# Editing a minibinder against alkylmercury lyase

Target, alkylmercury lyase from Pseudomonadota: MKLAPYILERLTSVNRTNGTADLLVPLLRELAKGRPVSRTTLAGILDWPAERVAAVLEQATSTEYDKDGNIIGYGLTLRETSYVFEIDDRRLYAWCALDTLIFPALIGRTARVSSHCAATGAPVSLTVSPSEIQAVEPAGMAVSLVLPQEAADVRQSFCSGTVANSRW

Starting binder: PKYRLKELARSKAGNGTIFIYSILDENGNPVGVAYVLIREEDGKEYPAASTLGKIDDPTIAEKAIKKALEALN

A model of the two together, with the target as the first chain:
């Protein structure tokens, strides 16, 4: 068996009804490698029929693709944005500031994050690990959010690939 | 407990506070993220939560809300 045991365990350890939660982490981990992700590769990792991968991705209308139809962005992106997300000397990007705080815990990797303050334009940087945030410069830096009304879907109220609902 | 919650960040905006938690398994490995919004209006708290990752505890969002409320009080 060529898949790591923890990947196979996570594909089979399901307590959610939709496929979005099952797809998110494997896709982020593949994108973190710094290369476009084919839908065929993703389907193999998930052990899903290709049509299921297509259906889940269709619901995520902000997903970014290259000219060959490979995925290059799903919160974490190969397309240059204002939110630099460096892993193991690979320069990646995020759609918004909040993504830079949550992706390390989801993918199990530490990232060096940099951007600019939305109010002043000044550079900001921090190191985000799966369990803590360190090396915040300038100190006391904050993220701006659009607060959801009745937060029934907190995730949908702050980030997409073309609209940043959070910034530094 | 099957999972632990560790606060990664907290941000106050207007009448609400957002908490971001790393969800750790029994071995301390991060396996997901919980978001909690505690909005306060007219002396009442209106919590909401969502999670990311494959978490096989259907009550994890409620646990995250409880932890966030304790942190505010």
């Amino acid at each position: 068996m060529k898949l790591a045991p923890y990947i196979l365990e996570r594909l089979t350890s399901v307590n959610r009804t939709n496929g979005t939660a099952d797809l998110l982490v494997p896709l982020l981990r593949e994108l973190a490698k710094g290369r476009p992700v084919s839908r065929t590769t993703l389907a193999g990792i998930l052990d899903w029929p290709a049509e299921r991968v297509a259906a889940v991705l269709e619901q995520a209308t902000s997903t970014e693709y290259d000219k060959d139809g490979n995925i290059i962005g799903y919160g974490l992106t190969l397309r240059e944005t204002s939110y630099v997300f460096e892993i193991d000397d690979r320069r990646l990007y995020a759609w918004c500031a909040l993504d830079t705080l949550i992706f390390p815990a989801l993918i199990g990797r530490t990232a060096r994050v940099s951007s600019h303050c939305a109010a002043t334009g000044a550079p900001v940087s921090l190191t985000v690990s799966p369990s803590e945030i360190q090396a915040v410069e300038p100190a006391g830096m904050a993220v701006s959010l659009v607060l959801p009304q009745e937060a029934a879907d907190v995730r949908q109220s702050f980030c997409s690939g073309t609209v940043a609902n959070s910034r530094w | 407990p099957k999972y632990r919650l560790k606060e990664l960040a907290r941000s106050k905006a207007g009448n609400g506070t957002i908490f971001i938690y790393s969800i750790l398994d029994e071995n301390g490995n991060p396996v997901g993220v919980a978001y909690v919004l505690i909005r306060e209006e007219d002396g009442k708290e209106y919590p909401a939560a969502s999670t990311l990752g494959k978490i096989d505890d259907p009550t994890i969002a409620e646990k995250a809300i409880k932890k966030a409320l304790e942190a505010l009080n």

The structures and binding outcomes here are all predictions, with no measurements behind them.

## V33->L

The first mutant lengthens V33, in the binder's third strand, to leucine. The starting design has no reliable placement on the target, so the valine's contacts are unknown. If tested, V33->L is expected to come out behind the start. The mutant cannot be placed either, leaving the result unexplained, and valine stays.

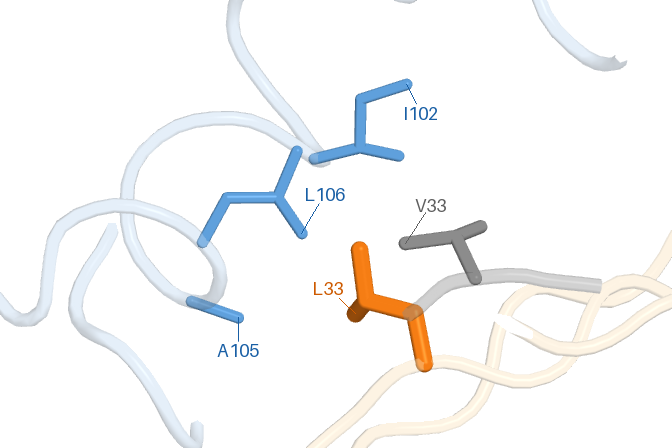
V33->L, with the old side chain in gray, the new one in orange, and target I102, A105 and L106 in blue. Each close-up shows one of several predicted models, with close polar atoms joined by dashes; the text counts only contacts that most of the models share.

## Y35->F and T51->R

Again from the unplaced start, binder Y35 in strand 3 loses its hydroxyl, and T51 in strand 4 becomes arginine. In this variant, predicted recognition of the target is about the same. F35 rests against target I102, while R51 finds no lasting partner. Their separate effects are unknown, and neither edit is kept.

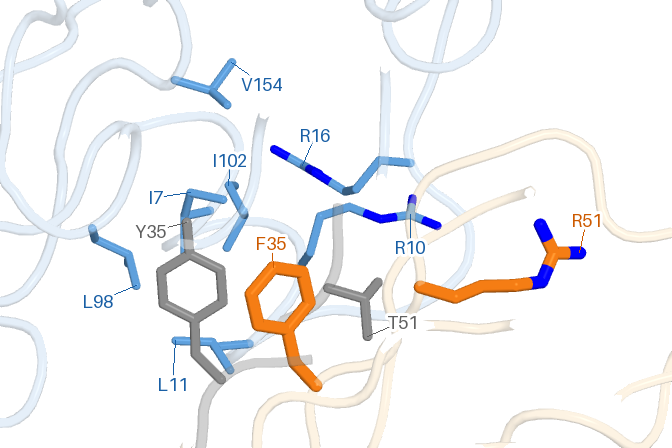
Y35->F and T51->R, with target residues including R10, L11, R16 and I102.

## I18->L and P30->V

Binder I18 in strand 2 becomes leucine, and loop residue P30 becomes valine. Neither old residue has assignable contacts. My guess from the modelling is that the pair strengthens binding greatly.

The binder now has a defined position, with L18 against target L145 and V30 against target A105, P130 and S131. Leucine branches farther from the backbone than isoleucine, and replacing proline frees the loop, so either edit could improve the fit. Both carry forward in the best design so far.

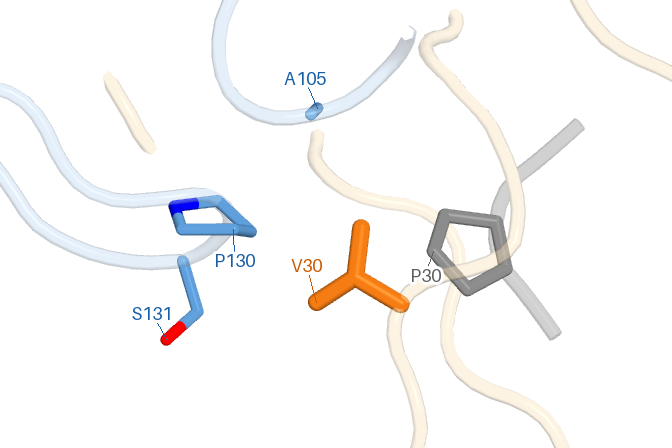
P30->V, with target A105, P130 and S131.

## A13->L

Binder A13, in strand 1, lies against target L147 and is enlarged to leucine. The model says this severely weakens the interface. L13 still meets target L147, but the binder shifts and its L37 loses contact with that residue. A branched, purely hydrophobic side chain seems hard to fit here without disturbing neighbouring contacts. The edit is dropped.

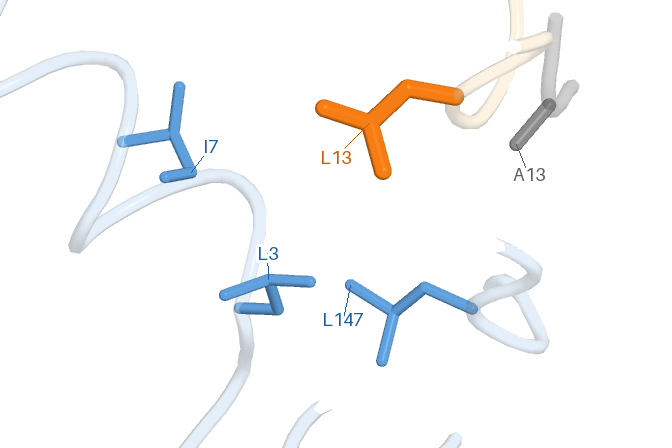
A13->L, with the old binder overlaid on the new pose beside target L3, I7 and L147.

## V30->N

Asparagine replaces binder V30, the loop residue nestled against target A105, P130 and S131. In a test, V30->N is expected to fall far behind the best design so far. The binder can no longer be placed reliably. An amide probably pays a cost for shedding water that this largely nonpolar patch cannot repay. Valine stays.

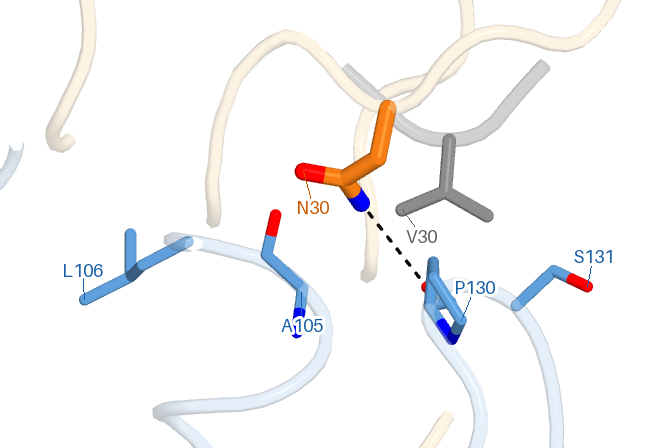
V30->N, with target A105, L106, P130 and S131.

## L52->F

Binder L52, in strand 4, touches target Y6, L24 and L106. In the L52->F variant, computed recognition is much poorer. The phenylalanine keeps target L24 and L106 but loses Y6, and the binder moves, bringing its Y35 against target I102. The rigid ring probably fits this helical surface less well than leucine, which is retained.

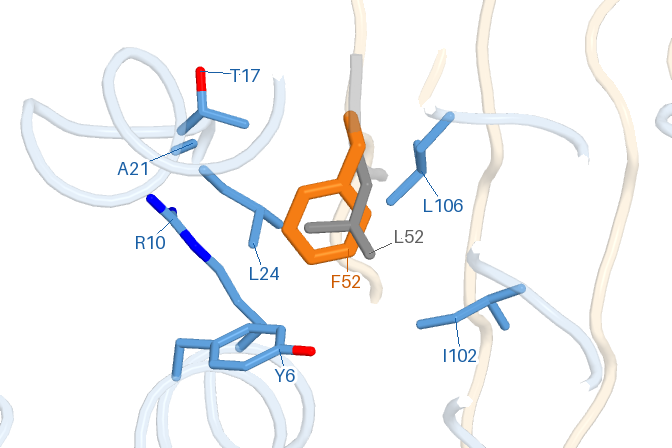
L52->F, with target residues including Y6, L24, I102 and L106.

## S11->V

Valine replaces binder S11, a strand 1 residue that hydrogen-bonds to the backbone of target V143 and touches both V143 and L145. My prediction is that S11->V weakens binding.

Valine keeps only the nonpolar contact with target V143. Elsewhere, binder L37 gains target P148, and binder Y35 loses target L11. The likely cost is the hydrogen bond, which a hydrocarbon side chain cannot supply. Serine stays.

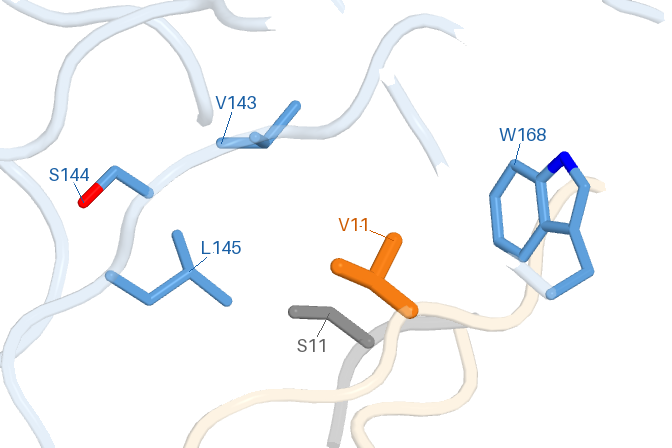
S11->V, with target V143, S144, L145 and W168.

## R39->A

Binder R39, in strand 3, only grazes target L147 and is cut back to alanine. The model says the interface stays about as strong. The binder shifts so that its A39 and L37 meet target A4 and its Y46 meets target K2, while its I20 and L37 lose target L98 and L147, respectively. Gains and losses may cancel, and the edit is not kept.

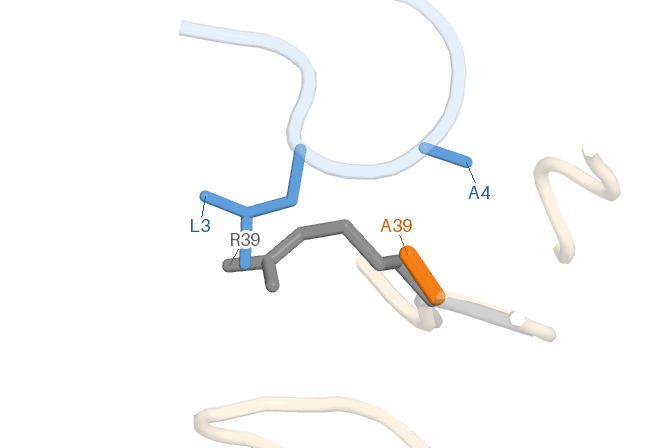
R39->A, with the old binder overlaid on the new pose beside target L3 and A4.

## S50->G

Binder S50, in strand 4, leans on target R10, and glycine removes its side chain. If tested, S50->G is predicted to come out ahead of the best design so far. G50 makes no persistent target contact, and the binder shifts. The contacts do not explain the gain, though extra room or flexibility may let the sheet settle better. The edit carries forward.

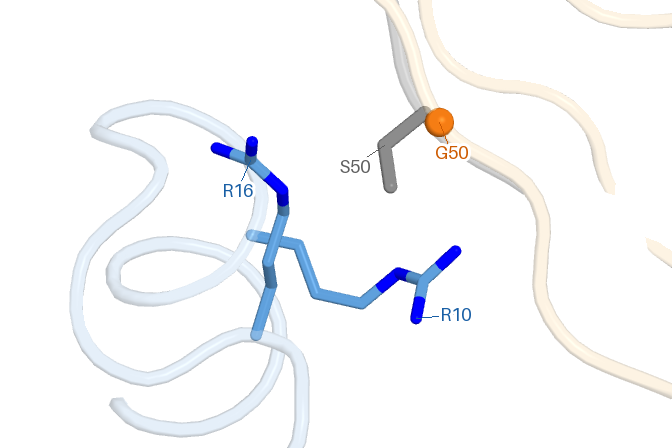
S50->G, with target R10 and R16.

## Y35->L

Binder Y35 lies against target I7, R10 and L11 and hydrogen-bonds to R10. In the Y35->L variant, predicted recognition is better. Leucine only brushes target L11 and I102, but the binder repositions and its I20 reaches target L101. Removing the ring may let the sheet sit more favorably on the target's helices, outweighing the lost local contacts. L35 joins the best design so far.

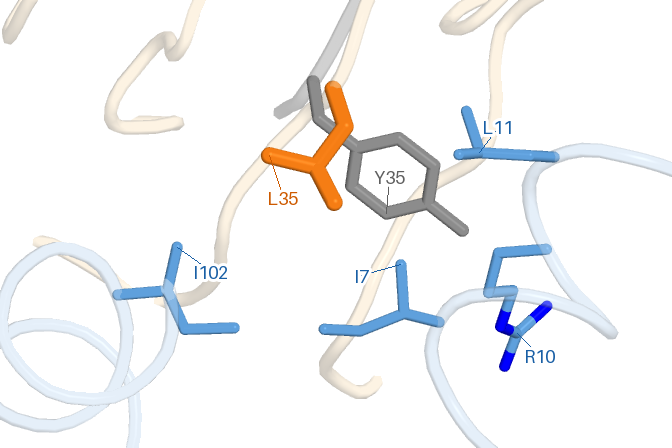
Y35->L, with target I7, R10, L11 and I102.

## S22->N and R39->L

Binder S22, in strand 2, hydrogen-bonds to the backbone of target P130 and becomes asparagine. Binder R39, now without a stable partner, becomes leucine. I expect this pair to weaken binding sharply.

Neither new residue holds a target contact. The binder shifts and its L35 gains target L98, but its V30 leaves target P130 and S131, and its K6 loses a hydrogen bond to the target S131 backbone. These losses cluster around the serine's former partner, suggesting that N22 is responsible, although the pair does not isolate it. Both edits are dropped.

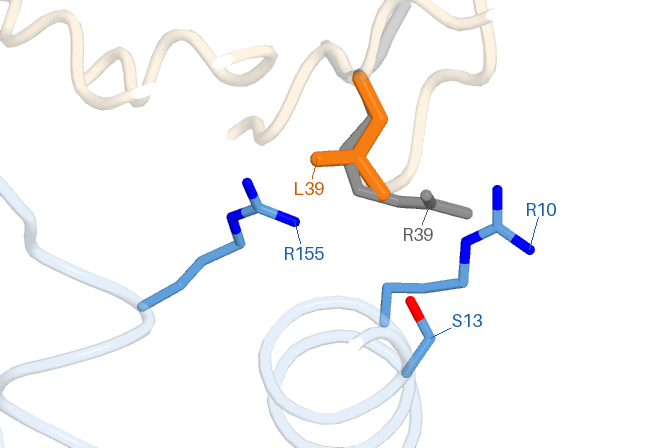
R39->L, with the old binder overlaid on the new pose beside target R10, S13 and R155.

## S22->E

Here binder S22 alone changes, trading the hydroxyl that bonds to target P130 for a longer, charged glutamate. The model says the interface becomes much weaker. No dependable binding position remains. Glutamate is probably too long for the site, and its carboxylate cannot donate a hydrogen bond to a backbone carbonyl. Serine stays.

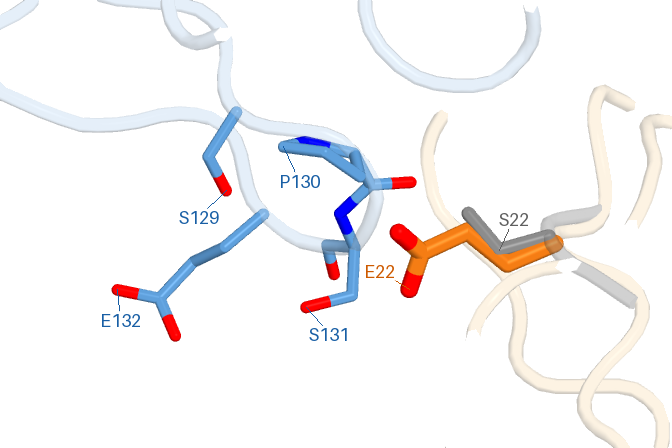
S22->E, overlaid on the earlier design's pose beside target S129, P130, S131 and E132.

## A13->S

Binder A13, now in light contact with target L145 and L147, gains a hydroxyl by becoming serine. Put to a test, A13->S is expected to beat the best design so far. The serine hydrogen-bonds to the backbone of target L145. It plausibly fastens the same target loop that binder S11 holds, while adding very little bulk. The edit is kept.

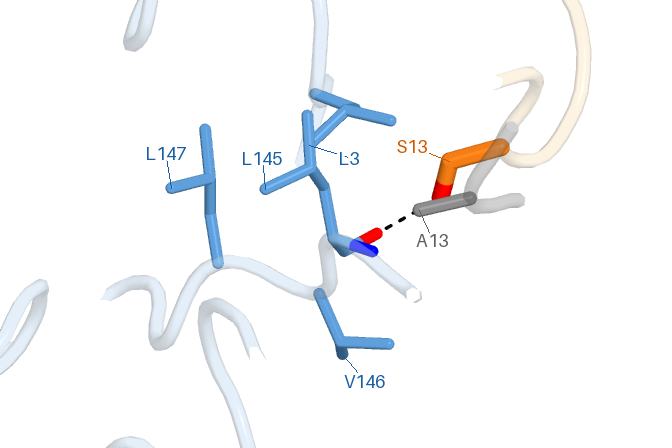
A13->S, with target L3, L145, V146 and L147.

## V30->E

Glutamate replaces binder V30, which still sits against target A105, P130 and S131. In this variant, modelled recognition is far poorer, and the binder's placement becomes uncertain. As with asparagine, the likely problem is burying a polar group against a patch suited to a compact hydrocarbon. Valine is retained.

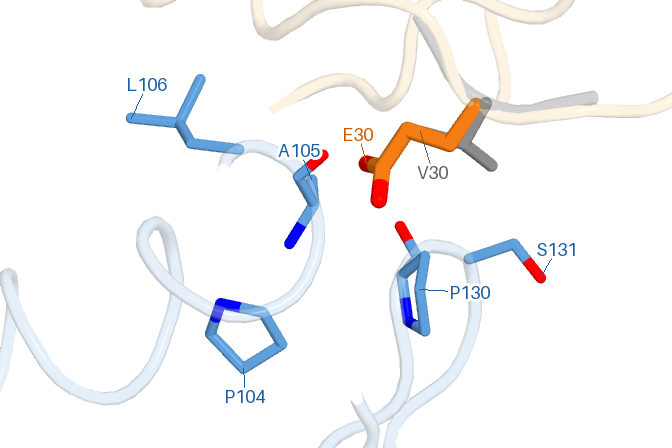
V30->E, overlaid on the earlier design's pose beside target residues including A105, P130 and S131.

## S13->E

Binder S13, bonded to the backbone of target L145, becomes glutamate. My guess from the model is that binding is roughly unchanged.

In a shifted pose, E13 hydrogen-bonds to target S144 and lies along S144, L145 and L147, apparently replacing one polar link with another. Length alone therefore seems an unlikely explanation for leucine's result here, though that mutant had a different background. Serine stays.

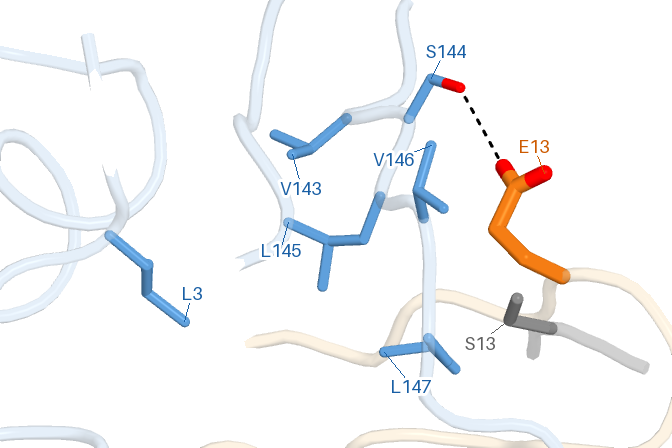
S13->E, with target residues including S144, L145 and L147.

## S22->Y

Tyrosine replaces binder S22, the hydrogen-bond partner of target P130. The model says this greatly weakens the interface, and it cannot settle on a bound arrangement. Tyrosine has a hydroxyl, but its ring probably crowds the site and carries that group too far out. The edit is discarded.

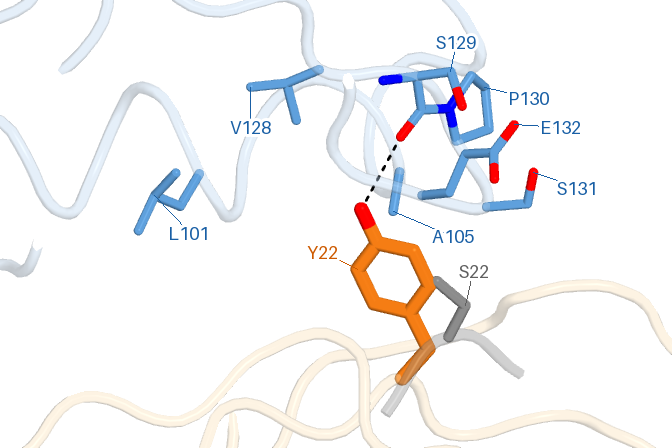
S22->Y, with target residues including L101, A105, P130 and S131.

## G53->L

Binder G53, a loop residue just skimming target L106, becomes leucine. If tested, G53->L is predicted to come out about level with the best design so far.

L53 takes over contact with target L106 from binder L52. As the pose changes, binder S13, L18 and L35 gain target L147, F158 and V154, respectively, while binder L37 loses target I7. The packing seems to be redistributed without a net benefit, and glycine stays.

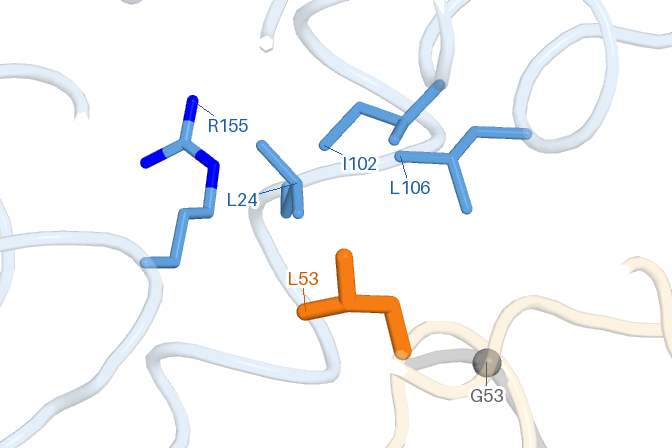
G53->L, with the old binder overlaid on the new pose beside target L24, I102, L106 and R155.

## The final design

The best design overall combines A13->S, I18->L, P30->V, Y35->L and S50->G. It is predicted to bind far better than the start, and its interface is modelled with confidence.

Final binder: PKYRLKELARSKSGNGTLFIYSILDENGNVVGVALVLIREEDGKEYPAAGTLGKIDDPTIAEKAIKKALEALN

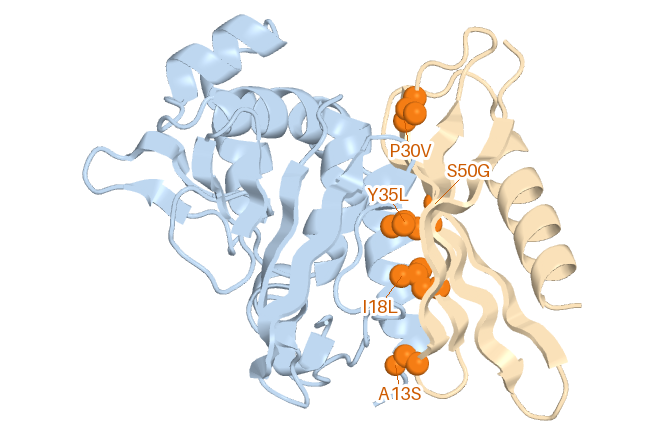
The whole final complex, with the target in pale blue, the binder in pale orange, and side chains that differ from the start as orange spheres.

## What this target wants from a binder

The predictions favor a sheet that lays aliphatic side chains across the target's helices. Binder L18 covers target L98 and L145, binder I20 covers target L98 and L101, and binder V33 covers target I102 and L106. Binder L35, L37 and A48 meet target L11, I7 and L8, respectively, while binder L52 spans target V14 and L106. Leucine is preferred to tyrosine at binder position 35, and glycine to serine at 50.

Along the target's loops, the predictions favor small hydrogen-bonding side chains. Binder S11, S13 and S22 engage the backbone of target V143, L145 and P130, respectively, although position 13 also accepts glutamate. Binder position 30 needs a compact hydrophobic residue such as valine against target A105, P130 and S131. Nearby, binder K6 bonds to the target S131 backbone and forms a salt bridge with target E132, while binder L8 rests along target S131 to I133.

In the binder, the predictions argue against larger residues at 22, polar or charged ones at 30, valine at 11, leucine at 13 and phenylalanine at 52. Leucine at 33 is also disfavored, though it is tried only in the starting design.